User: The target is crotonase from Silvanigrellales.

Target sequence: MSDRFTSLEFNGKKAILQINRPTLLNSLNFQVLKEIHDHCLLLKNNADIQVVIVCGAGEKAFVAGADIKEMLEFKSNKEAQDFSEFGSKTFSLLENLPQIVIARVQGFALGGGLELALACDFIVASEKAKFGLPEVTLGLIPGFGGTQRLARRIGASKAIEWISSAEKYSAADALSCALVNHVVKQEELNSFTDQLSDKIIKNAPTAIRIAKTVIRQGLHCHLESGCALESKEFGNLFLKEESHEGMQAFIEKRPANF

Starting minibinder: MSAEEARREIREAAEELGLTKATDGQIDVLRQFFLINRVGDDPEDLEYALDAVNDVFADERGDVTDEDLMRLVRAIIEILRR

All structures and outcomes here are computed, and none is confirmed by experiment. How does a binder variant with Asp28Leu and Ala52Arg fare?

Expert: Asp28, in the binder's second helix, only grazes target Lys69, while Ala52, in the third helix, rests against target Leu25. The variant ranks far lower than the starting design, which remains the current lead. No reliable binding pose emerges. Arginine may be too large and polar for the space beside Leu25, but the two mutations cannot be judged separately.

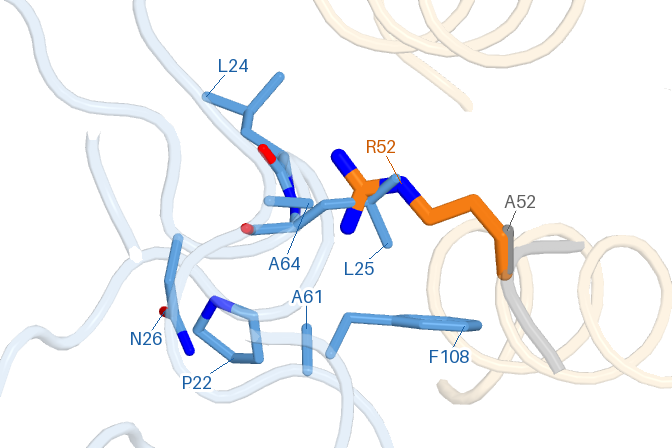
Ala52Arg, overlaid on the earlier pose near target Leu25, Ala64 and Phe108, with the old side chain gray, the new one orange and target residues blue. These views use one predicted model apiece and draw its polar contacts as dashes; a bond that most other predictions lack is treated as absent in the text.

User: What about Val29Tyr?

Expert: Val29, in the second helix, sits against target Leu24 and Leu25. The mutation is predicted to be strongly deleterious, so valine stays. The binder can no longer be placed with confidence, perhaps because these leucines leave room for a compact nonpolar group but not a phenol ring.

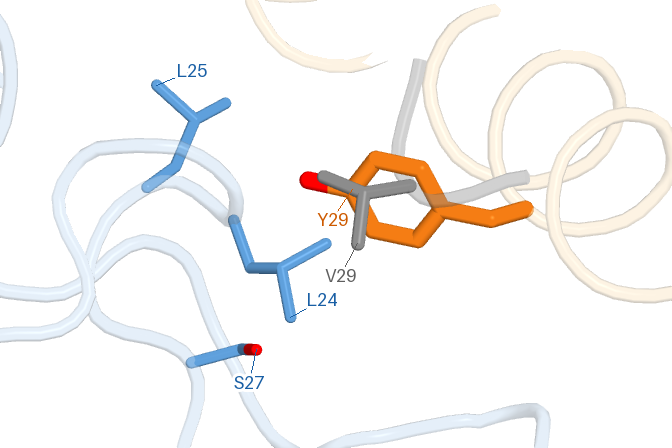
Val29Tyr with target Leu24, Leu25 and Ser27.

User: And Tyr48Phe?

Expert: Tyr48, in the third helix, lies against target Phe108, Lys130 and Lys168. This variant is a far better predicted binder and becomes the current lead. Phe48 keeps those neighbors and adds target Leu110. Removing the hydroxyl probably lets the ring settle among the hydrophobic residues and lysine carbon chains without the cost of burying a polar group.

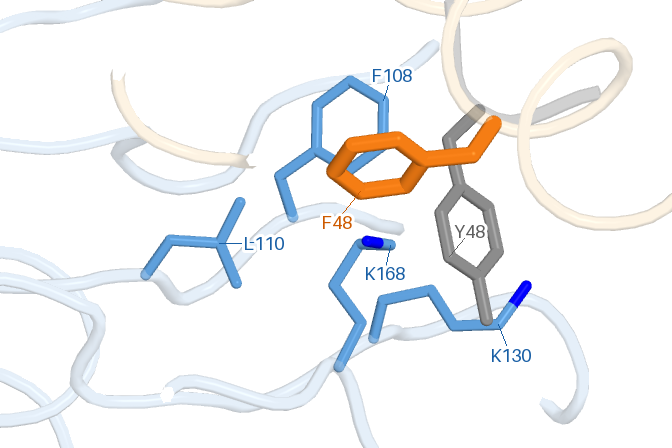
Tyr48Phe with target Phe108, Leu110, Lys130 and Lys168.

User: What happens with Arg38Asn and Asp55Tyr together?

Expert: Arg38, in a binder loop, touches target Thr137. Asp55, in the third helix, leans on target Lys60 and hydrogen-bonds to the backbone there and at Ala61. The pair ranks far lower than the current lead and is dropped. Asn38 only brushes target Lys168, while Tyr55 spreads over target Pro22, Leu25, Gly58, Lys60 and Ala61 and hydrogen-bonds to the Ala57 backbone. Wider contact is not necessarily better: the ring may crowd these loops, or losing Arg38 may be the problem.

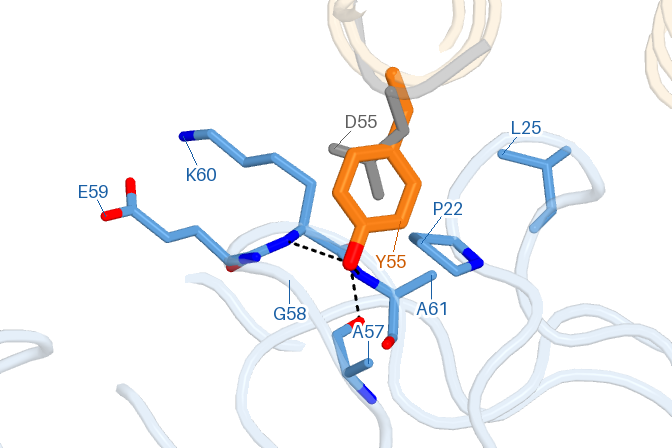
Asp55Tyr with target Pro22, Leu25 and Ala57 through Ala61.

User: And Arg38Thr with Asp55Arg?

Expert: These replace the same residues, which meet target Thr137 and the Lys60 loop. The result is a much poorer predicted binder, leaving the lead unchanged. There is no dependable pose to inspect. A long, positive side chain beside target Lys60 could be unfavorable, but this variant also removes Arg38, so the cause remains open.

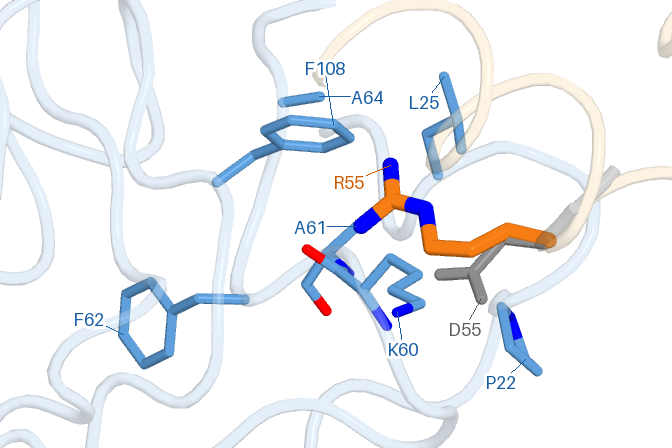
Asp55Arg, overlaid on the earlier pose near target Leu25, Lys60, Ala61 and Phe108.

User: How does Gln26Phe do?

Expert: Gln26, in the second helix, contacts target Thr23 and Leu24 and hydrogen-bonds to the threonine. Phenylalanine here ranks far lower and is not kept. It touches both residues but cannot make the hydrogen bond, which suggests that this spot needs a polar partner more than added hydrophobic surface.

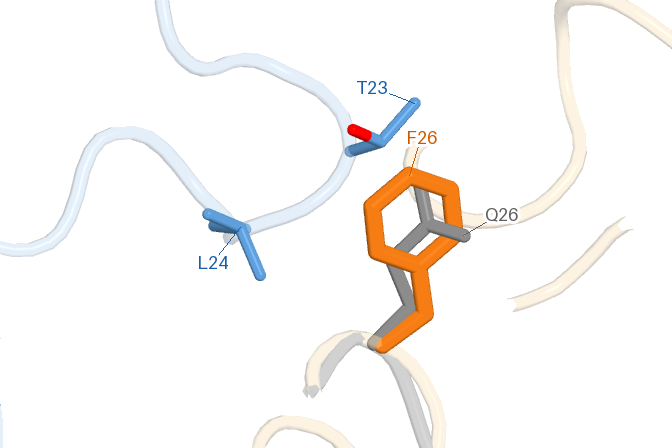
Gln26Phe with target Thr23 and Leu24.

User: What does Phe33Arg do?

Expert: Phe33 reaches from the second helix to target Leu25, Ala64 and Phe108. Replacing it is predicted to be highly deleterious, and the lead keeps phenylalanine. The variant has no trustworthy placement on the target. The likely reason is that arginine removes an aromatic anchor and brings a charge into a nonpolar patch.

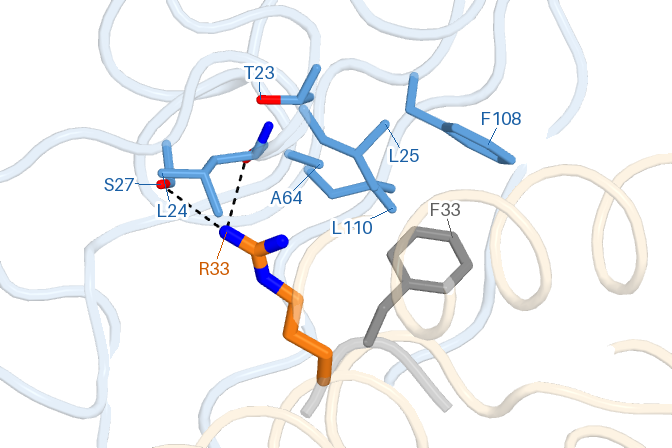
Phe33Arg with nearby target residues, including Leu25, Ala64, Phe108 and Leu110.

User: What about Gly25Asp?

Expert: Gly25, in the binder's second helix, makes only faint contact with target Leu24. The variant ranks higher and becomes the current lead, carrying Tyr48Phe along. Asp25 forms a salt bridge with target Lys69, so the gain plausibly comes from adding a charge pair where glycine offers almost nothing.

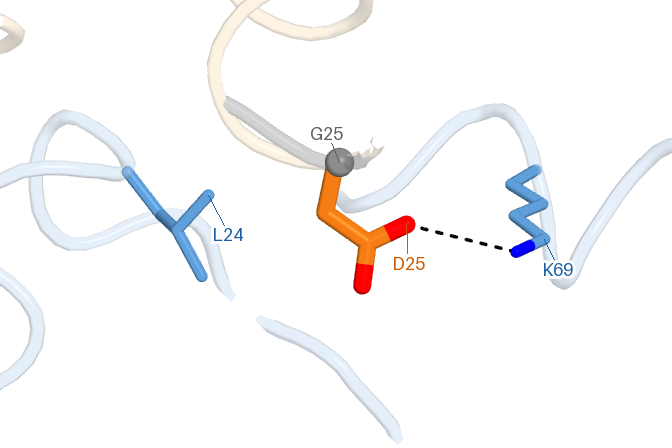
Gly25Asp with target Leu24 and Lys69.

User: How do Asn54Gln and Asp55Gly fare together?

Expert: Both lie in the third helix. Asn54 skims target Glu59 and Lys60, while Asp55 touches Lys60 and, in this lead, hydrogen-bonds to the target backbone from Glu59 to Ala61. The pair is predicted to be beneficial, and both mutations join the current lead.

Gln54 lies against Lys60 and hydrogen-bonds to it. Gly55 gives up the backbone bonds and only grazes the target, and binder Ala52 loses contact with target Leu25. Glutamine's extra reach may suit Lys60, and glycine may relieve crowding against the loop, but neither mutation can be credited alone.

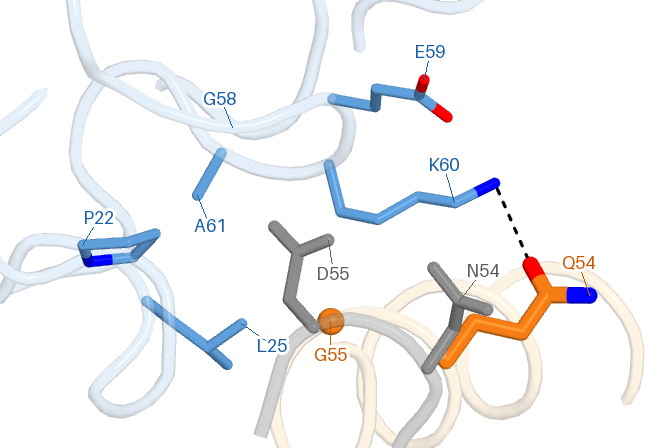
Asn54Gln and Asp55Gly with target Pro22, Leu25 and Gly58 through Ala61.

User: And Ile36Thr?

Expert: Ile36, in the second helix, nestles among target Ile68, Pro134 and Leu138, with a backbone hydrogen bond to Thr137. The change is predicted to be neutral, so isoleucine stays. Thr36 keeps all of these except Ile68. Elsewhere, binder Asp28 gains a salt bridge to target Lys69 and binder Gln32 a hydrogen bond to the target Ala66 backbone, while binder Gln26 loses its bond to Thr23. The gains and losses may roughly cancel.

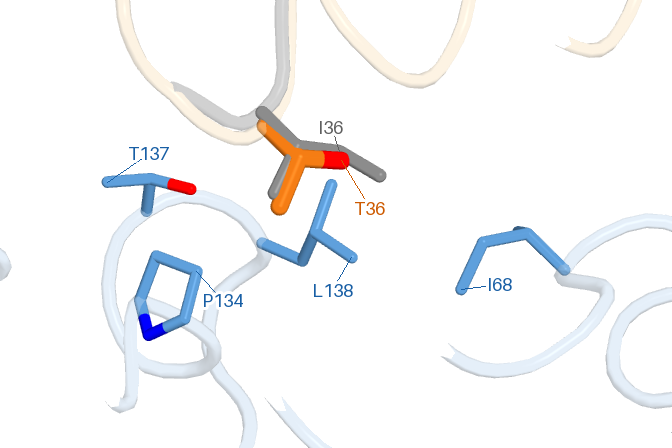
Ile36Thr with target Ile68, Pro134, Thr137 and Leu138.

User: What happens with Val56Tyr?

Expert: Val56, in the third helix, touches target Leu25. Tyrosine makes a far poorer predicted binder and is discarded. The ring reaches target Thr23, Leu24 and Leu25, but binder Gln26, Val29 and Asp51 lose their packing against target Thr23, Leu25 and Lys60, respectively. Its bulk seems to push neighboring residues off the surface.

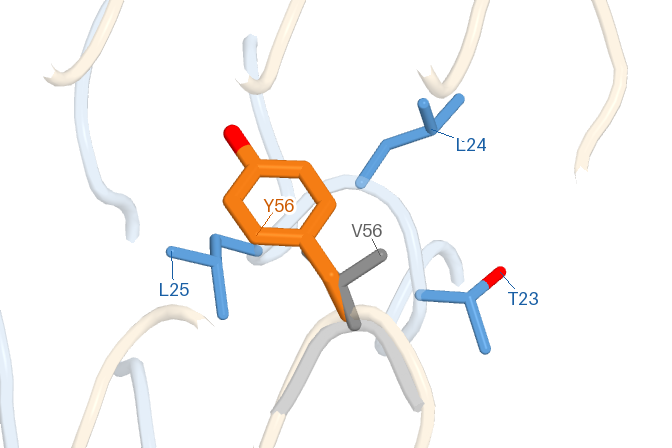
Val56Tyr with target Thr23, Leu24 and Leu25.

User: What about Glu60Gln with Asp68Glu?

Expert: Binder Glu60 is in a loop and binder Asp68 in the fourth helix, and neither contacts the target consistently. The variant ranks about level with the current lead, which stands. The new residues also lack lasting contacts, which probably explains the result, although binder Asp59 now touches target Thr23.

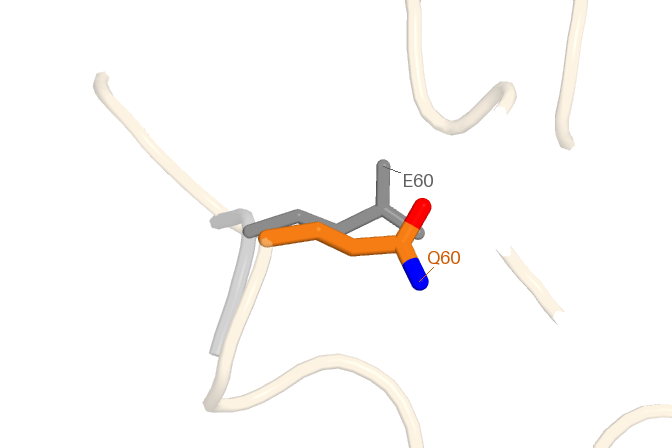
Glu60Gln, with no target residue near enough to be drawn.

User: How does Asp25Glu compare?

Expert: Binder Asp25 holds the salt bridge to target Lys69. Lengthening it is predicted to be neutral, and aspartate is retained. Glu25 pairs with target Arg21 instead and touches Leu24, but also approaches the negative charge of target Asp67. One salt bridge replaces another, and repulsion may offset the added packing.

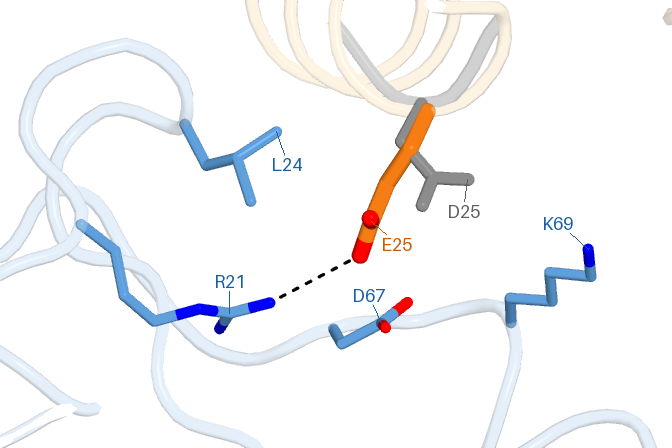
Asp25Glu with target Arg21, Leu24, Asp67 and Lys69.

User: And Asn37Phe?

Expert: Asn37, in the second helix, hydrogen-bonds through its backbone to target Lys168. The ranking hardly moves, so the lead is unchanged. Phe37 trades that bond for contact with target Leu110 and Pro134, and binder Asp59 gains target Thr23. However, binder Phe33 loses target Ala64 and binder Ile36 loses target Ile68, so the ring appears to redistribute contact without improving the fit.

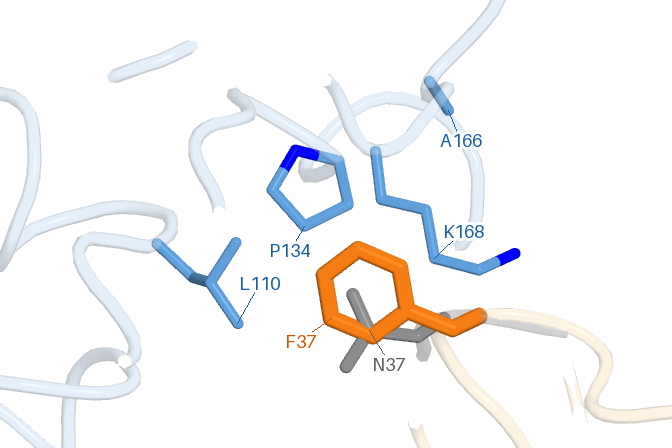
Asn37Phe with target Leu110, Pro134, Ala166 and Lys168.

User: What does Phe48Met do?

Expert: Binder Phe48 sits against target Phe108, Leu110, Lys130 and Lys168. Methionine gives a comparable predicted binder and is not carried forward. It retains only Phe108 and Lys168, suggesting that a nonpolar side chain without tyrosine's hydroxyl matters more here than the ring or the Leu110 contact.

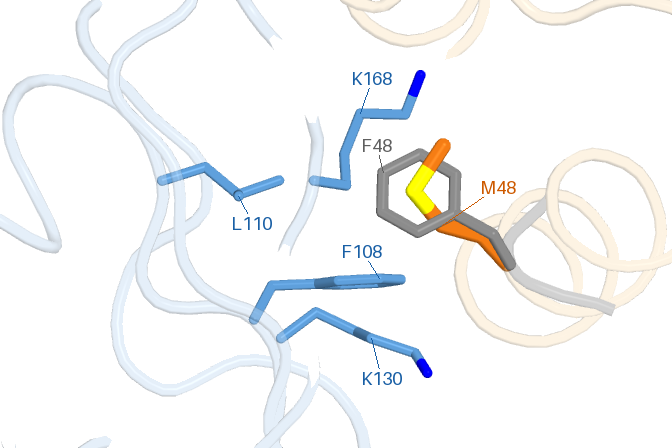
Phe48Met with target Phe108, Leu110, Lys130 and Lys168.

User: Which design is best overall?

Expert: The lead carrying Gly25Asp, Tyr48Phe, Asn54Gln and Asp55Gly. It ranks far higher than the start, and its interface is predicted with confidence.

Final sequence: MSAEEARREIREAAEELGLTKATDDQIDVLRQFFLINRVGDDPEDLEFALDAVQGVFADERGDVTDEDLMRLVRAIIEILRR

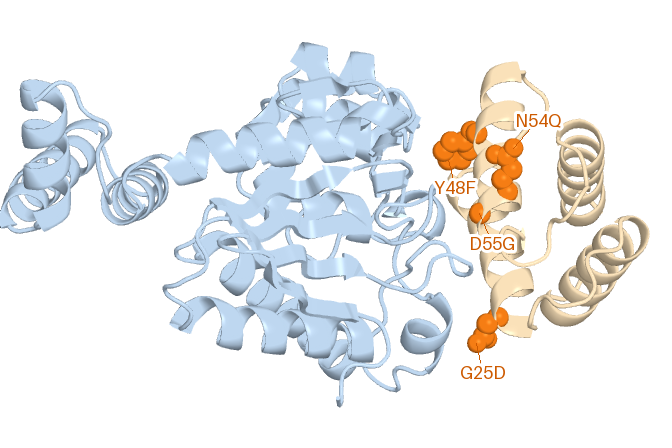
The final complex, with the target pale blue, the binder pale orange and side chains that differ from the start as orange spheres.

User: What does this target want from a binder?

Expert: The predictions favor a snug nonpolar core on the binder's second and third helices. Compact Val29 and Val56 meet target Leu25, Phe33 spans target Leu25, Ala64, Phe108 and Leu110, and phenylalanine or methionine at binder position 48 covers Phe108. Positions 36 and 37 are more tolerant, accepting threonine and phenylalanine, respectively.

Around that core, they favor polar partners: an acidic residue at binder position 25 for target Lys69 or Arg21, Gln26 for target Thr23, and Gln54 together with Gly55 at the target's Lys60 loop. Binder Asp45 and Asp51 also form modelled salt bridges with target Lys168 and Lys60, though no variant tests them.

The predictions disfavor tyrosine at binder positions 29, 48 and 56, phenylalanine at 26 and arginine at 33. Large residues at 52 or 55, leucine at 28 and the loss of Arg38 are also suspect, but that evidence comes only from paired mutations.